# Design review: nanobody variants against CEMIP

The target was a segment of CEMIP (UniProt Q8WUJ3): NDFAYIEVDGKKYPSSEDGIQVVVIDGNQGRVVSHTSFRNSILQGIPWQLFNYVATIPDNSIVLMASKGRYVSRGPWTRVLEKLGADRGLKLKEQMAFVGFKGSFRPIWVTLDTEDHKAKIFQVVPIPVVKKKKL

The starting nanobody, numbered sequentially rather than by an antibody scheme, was: QVQLVESGGGLVQPGGSLRLSCAASGFTFSDHEMIWVRQAPGKGPEWIAYIWDSGDTMRDDSTKGRFTISRDNAKNTLYLQMTSLKPEDTALYYCARAFSEKSWHDVRGPGTQVTVSS

Backbone model:
Amino acid sequence: NDFAYIEVDGKKYPSSEDGIQVVVIDGNQGRVVSHTSFRNSILQGIPWQLFNYVATIPDNSIVLMASKGRYVSRGPWTRVLEKLGADRGLKLKEQMAFVGFKGSFRPIWVTLDTEDHKAKIFQVVPIPVVKKKKL
Amino acid sequence: QVQLVESGGGLVQPGGSLRLSCAASGFTFSDHEMIWVRQAPGKGPEWIAYIWDSGDTMRDDSTKGRFTISRDNAKNTLYLQMTSLKPEDTALYYCARAFSEKSWHDVRGPGTQVTVSS
Repeated sequence: NDFAYIEVDGKKYPSSEDGIQVVVIDGNQGRVVSHTSFRNSILQGIPWQLFNYVATIPDNSIVLMASKGRYVSRGPWTRVLEKLGADRGLKLKEQMAFVGFKGSFRPIWVTLDTEDHKAKIFQVVPIPVVKKKKL
Repeated sequence: QVQLVESGGGLVQPGGSLRLSCAASGFTFSDHEMIWVRQAPGKGPEWIAYIWDSGDTMRDDSTKGRFTISRDNAKNTLYLQMTSLKPEDTALYYCARAFSEKSWHDVRGPGTQVTVSS
């Protein structure tokens, strides 16, 4: 299989261009509200389109990202991952997959997988997404 | 209203130094990540350095070791310390906020000109 995809509740969201694909899911109802790709030319320079896109994602959104092909793995765009809950200071390898969250807390299911050959995440996220204190 | 104003540019000889400043107002400066960008005549904009709200930084490799980004949150000011300046550093230098709903033009200052020549 020569292309990457993101799958949500059985529906696949493919990408045809090298770069990063993004799927946004409403964390209150679990519905996909956006699917967007960012080609390498956007990632390599000053990634205003990606910055603006992420800034406008509503709070309480699940944000899925996956690399396609030989993506740009360095530069200011990678700060987006930390804004969505990734650990600071991780370096991306030749492939990445990410399940993140836009909001004021960091759910335990936020996950980044980055590998030289294949990156893959399989994750079940409870809906609605809430933060609860356990005693 | 969000406002960013760059200063500190000018004419400098090769090998010289300049410190650029970016005064911020109209928003909570300490909550925002900032970036320095330059644009030389006939070229597209080029990022120089990025600083997190934590103070951590990232720089473009082409200027590694010569340019240092910093911030003073108490003064709402972003800085770019430039050393060992070369003629190819001649450009209009802008500061900007990262991660904005607004366009690039709405989140940057007007720029300060740096000219490196004999």

All structures and binding outcomes described here were computed predictions, not measurements.

## 1. A96Y/A98N

The first variant enlarged two alanines in the binder's CDR3. Their contacts were unknown because the starting design could not be placed reliably on the target. With A96Y/A98N, the complex was predicted to form less readily, so the start remained the incumbent. The variant also lacked a dependable pose, leaving the loss unexplained.

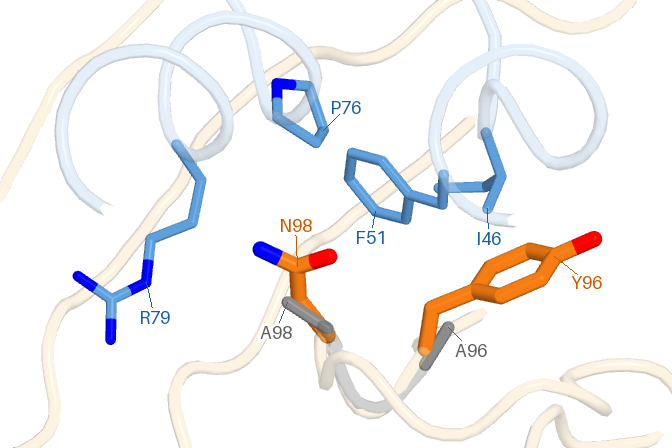
A96Y/A98N is shown near target I46, F51, P76 and R79, with the old binder overlaid on the new pose, old side chains gray, new ones orange and target residues blue. The close-ups each come from a single predicted structure, whose polar contacts are dashed; the description keeps to bonds found in a majority of the models.

## 2. F99Y

This substitution added a hydroxyl to binder F99, a CDR3 residue whose contacts were likewise unresolved. It was predicted to make the nanobody bind worse and was dropped. Burying a hydroxyl without a partner can be costly, but no trustworthy structure was available to support that explanation.

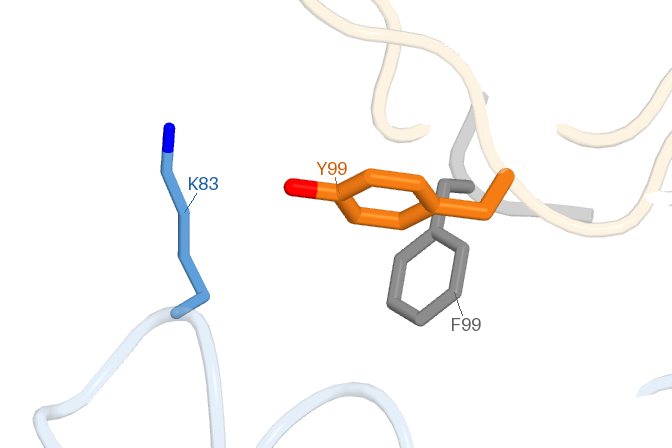
F99Y is shown near target K83, with the old binder overlaid on the new pose.

## 3. S100F/W104Y

In CDR3, a small polar serine became phenylalanine and a tryptophan became the smaller tyrosine. Neither original residue had established contacts. The pair was classed as roughly neutral for predicted affinity, and the incumbent stayed. The binding geometry remained uncertain, and the substitutions could have been individually harmless or mutually offsetting.

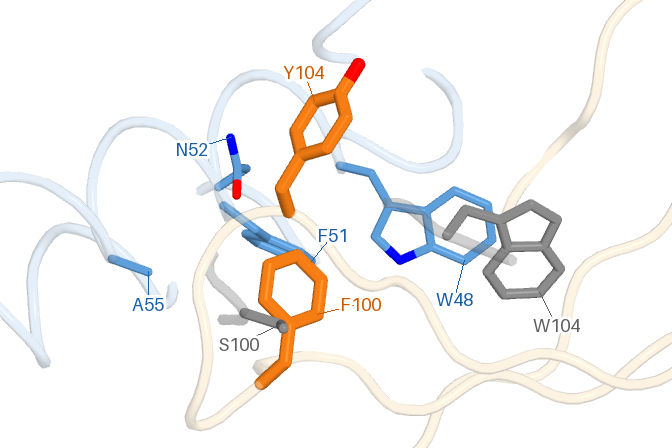
S100F/W104Y is shown with target W48, F51, N52 and A55.

## 4. A98G/W104Y

Here W104Y was paired with removal of the methyl group at binder A98, again with no known prior contacts. The modelled complex was tighter, and this variant became the incumbent.

The binder now adopted a credible pose, with G98 grazing target F51 and Y104 grazing target N52. Such light contacts did not explain the gain. Glycine may have given CDR3 room or backbone freedom to settle, although neither substitution was tested alone.

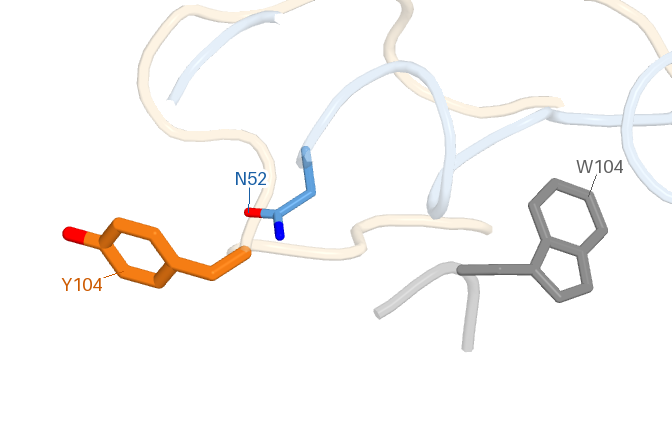
W104Y is shown near target N52, with the old binder overlaid on the new pose.

## 5. E33Q/A96W

Binder E33 in CDR1 lay against target R79 and formed a salt bridge with it, while binder A96 rested on target loop residue I46. With E33Q/A96W, the complex was expected to form far less readily, and the incumbent was retained.

No reliable pose survived. Neutralizing the partner of R79 or forcing an indole into an alanine's space could each have been responsible.

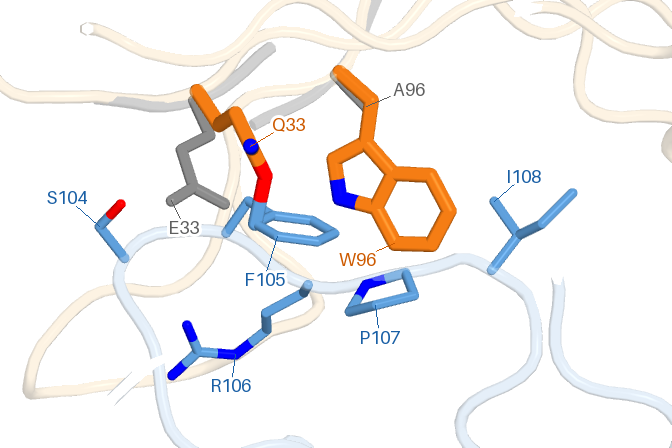
E33Q/A96W is shown with target S104, F105, R106, P107 and I108, with the old binder overlaid on the new pose.

## 6. Y50W/G98A

This variant enlarged CDR2 residue Y50, which sat against target P76, and restored alanine at binder G98, which skimmed target F51. The substitutions made predicted binding far worse and were discarded.

The binder's placement again became uncertain. That fitted a need for glycine at position 98, but crowding by the tryptophan was also plausible.

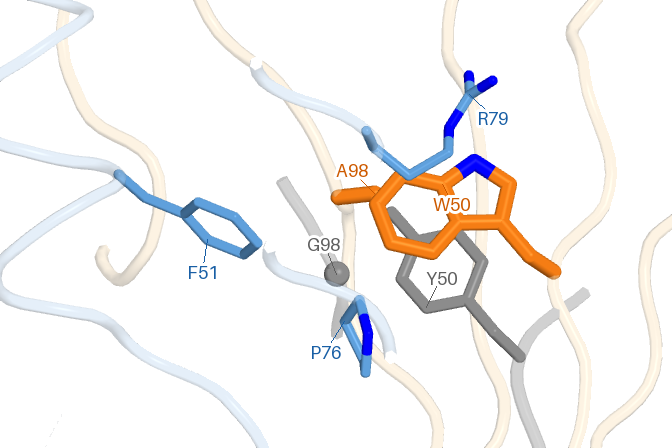
Y50W/G98A is shown with target F51, P76 and R79.

## 7. E33D/W52D

Binder E33, the salt-bridge partner of target R79, was shortened. CDR2 residue W52, which lay against target R79 and R88, also became aspartate. The computed effect on affinity was about neutral, so the incumbent stood.

D33 kept the salt bridge but lost the packing. D52 contacted R79, and both it and binder D53 formed salt bridges to that arginine. However, D52 gave up R88 and sat near the like-charged target E82. Binder I35, P45 and W47 also lost contacts with target P76, G45 and Q44, respectively. These gains and costs may have cancelled.

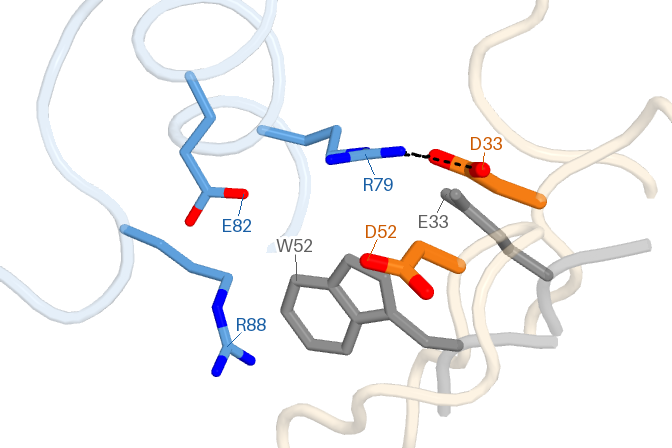
E33D/W52D is shown with target R79, E82 and R88.

## 8. E33D/W52Y

The same shortening of binder E33 beside target R79 was combined with tyrosine in place of W52, the ring against target R79 and R88. The predicted complex was far tighter, making this variant the incumbent.

Y52 retained contact with both arginines, lay against target E82 and hydrogen-bonded to it. D33 kept its salt bridge, binder D53 and M58 engaged R79, and binder F99 reached target A55, although framework residues P45 and W47 lost some contacts. Only position 52 differed from variant 7, so tyrosine was clearly preferred to aspartate. It probably suited the site by offering the arginines a ring and E82 a hydrogen-bond donor.

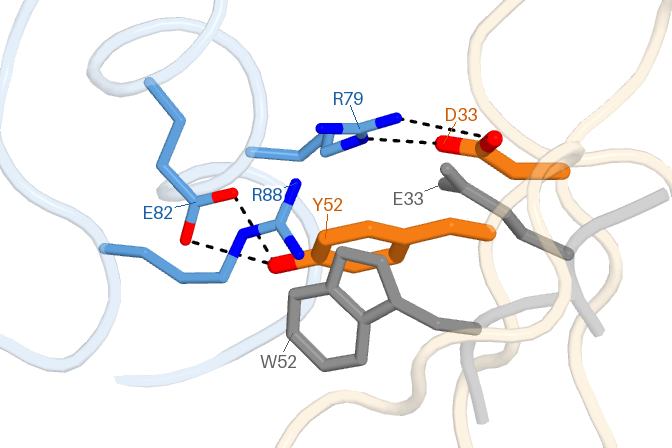
E33D/W52Y is shown with target R79, E82 and R88.

## 9. F99M

Methionine replaced binder F99, which nestled among the target's helical residues F51, V54, A55, R79, V80 and K83. The complex was predicted to form less readily, and phenylalanine was kept.

M99 still touched F51, R79 and K83 but missed V54, A55 and V80. Elsewhere, hydrogen bonds to target R88 and W48 appeared, while binder D53 and M58 disengaged from R79. The flexible chain likely filled this hydrophobic site less well than the ring.

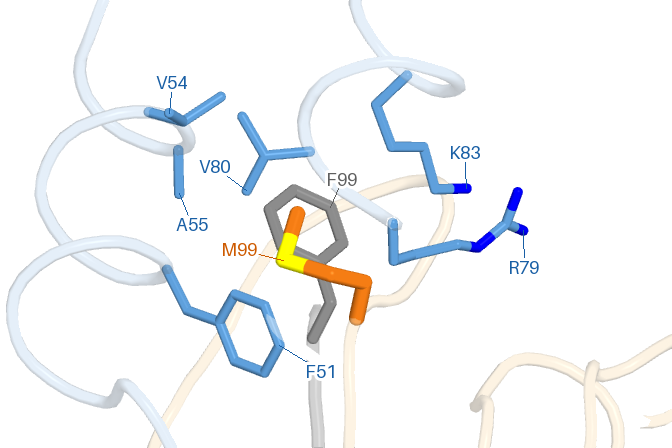
F99M is shown with target F51, V54, A55, R79, V80 and K83.

## 10. H105Y

Binder H105 in CDR3 had no persistent contact with the target. In the prediction, H105Y probably made the nanobody bind worse, and it was not carried forward.

Y105 only brushed target W48 and N52, while binder Y104 gained contact with target T56. Binder M58 and F99 lost some packing, and binder E101 lost its salt bridge to target K83. The larger ring may have shifted the loop for little return.

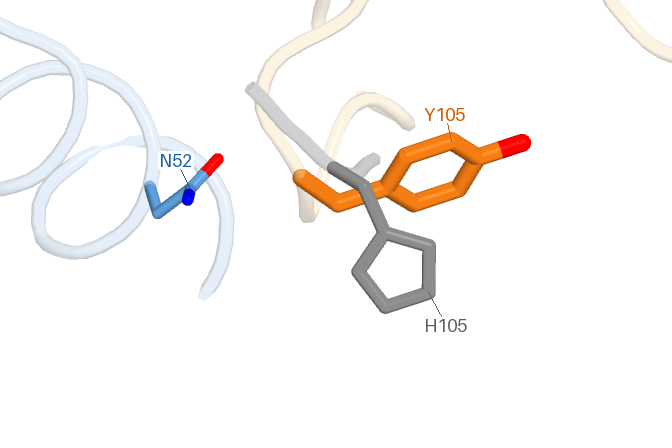
H105Y is shown with target N52.

## 11. S103Q

Binder S103 in CDR3 made only glancing contact with target N52. S103Q was classed as affinity-enhancing in the prediction and became part of the incumbent.

Q103 rested against target helix residue T56, suggesting that a larger polar side chain met this surface better than serine. The gain came despite the loss of the D53 salt bridge, Y52's packing against target E82 and F99's contact with target A55.

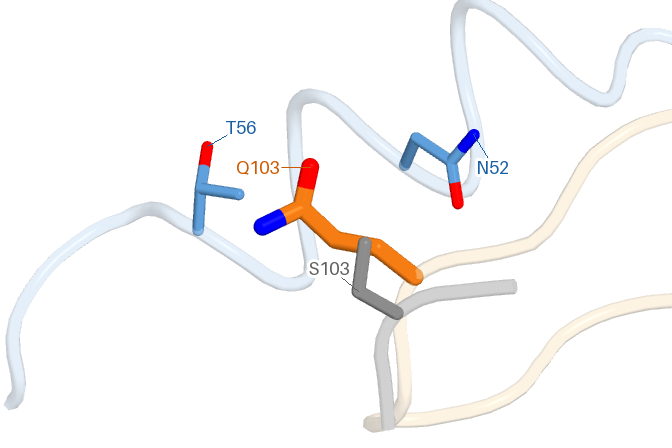
S103Q is shown with target N52 and T56.

## 12. R59L/F99L

Leucine replaced both binder R59, a CDR2 residue with no lasting target contact, and F99, which touched target F51, V54, R79 and K83. The modelled complex was slightly weaker, so the incumbent held.

Like methionine, L99 failed to reach V54. Binder Y50, Y52 and D53 gained contacts while I35, M58 and A96 lost some. Poorer filling at position 99 was a reasonable explanation, but the effect of R59L could not be separated.

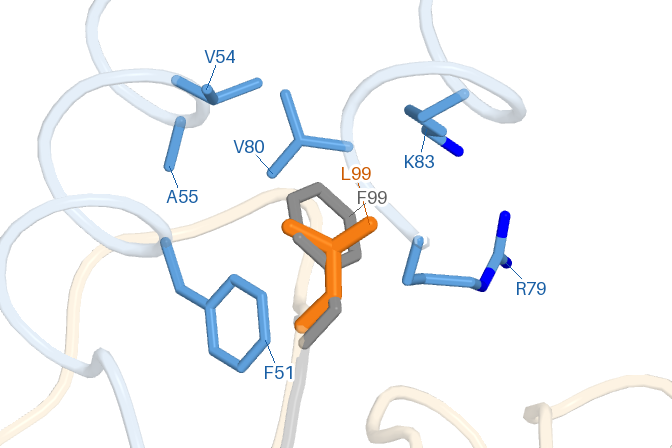
F99L is shown with target F51, V54, A55, R79, V80 and K83.

## 13. F99W

This substitution enlarged the ring of binder F99 against target F51, V54, R79 and K83. The complex was expected to form about as readily as before, and F99 stayed.

W99 preserved those contacts and added A55 and V80. Among other shifts, binder D61 gained a salt bridge to target R74, while binder E101 lost one to target K102. The site apparently accommodated a larger ring without net benefit.

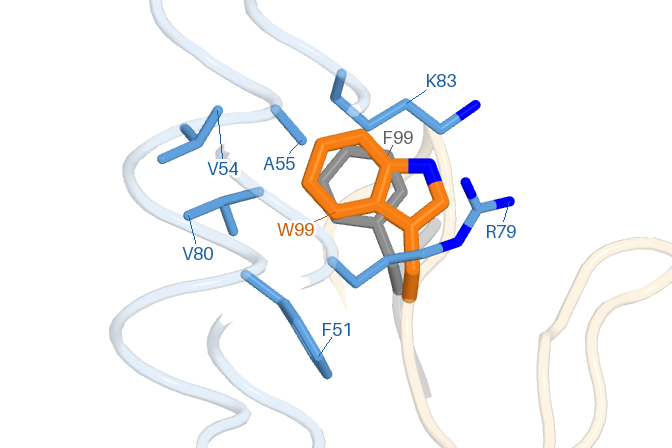
F99W is shown with target F51, V54, A55, R79, V80 and K83.

## 14. Q103T

Binder Q103, which leaned on target T56, became the shorter, branched threonine. The nanobody was predicted to bind about the same, and the incumbent was unchanged.

T103 lay against target N52 instead, and binder E101 gained a salt bridge to target K83. Contact with either helix residue seemed adequate, so T56 itself was probably not essential.

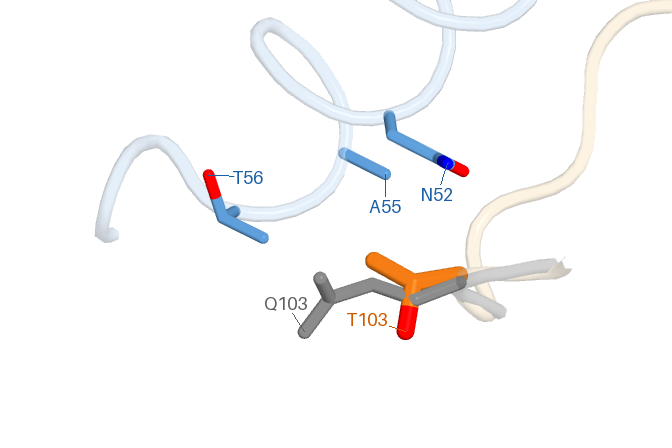
Q103T is shown with target N52, A55 and T56.

## What the predictions favored

Variant 11 was the best overall. It carried E33D/W52Y/A98G/S103Q/W104Y and was predicted to bind far better than the start, with moderate confidence in its interface.

Its sequence was: QVQLVESGGGLVQPGGSLRLSCAASGFTFSDHDMIWVRQAPGKGPEWIAYIYDSGDTMRDDSTKGRFTISRDNAKNTLYLQMTSLKPEDTALYYCARGFSEKQYHDVRGPGTQVTVSS

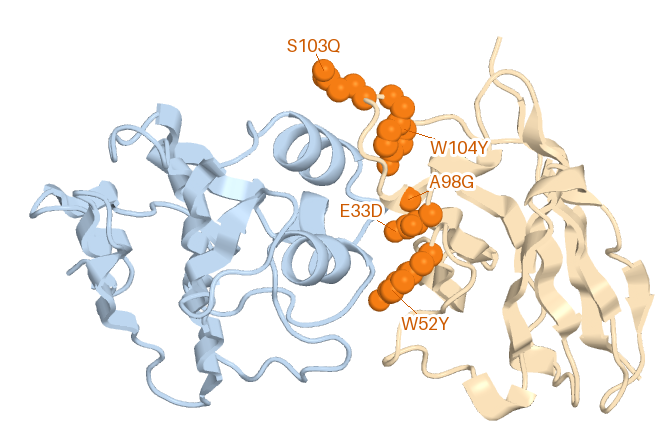
The whole final complex is shown with the target pale blue, the binder pale orange and side chains that differ from the start as orange spheres.

Around the target's arginines, the predictions favored acids and aromatic rings. Binder D33 paired with target R79 and binder D56 with target R88, while binder Y50 and M58 covered target P76 and R79. The clearest preference was tyrosine at binder position 52, which met both arginines and hydrogen-bonded to target E82. Aspartate there fared much worse.

In CDR3, the predictions favored phenylalanine or tryptophan at 99, against target F51, V54, R79 and K83, and glutamine or threonine at 103. Every reliably placed design had G98 and Y104, though their separate contributions were unresolved. Binder Y104 and D106 covered target W48, and binder E101 paired with target K102. Nonpolar binder residues I35, V37 and A96 surrounded target I46, with binder W47 against target G75 and P76.

The predictions argued against methionine at binder position 99, tyrosine there in the starting background, and probably tyrosine at 105. Bulky rings at 96, a neutral residue at 33, tryptophan at 50 and replacement of G98 also warranted caution, although each was seen only alongside another substitution.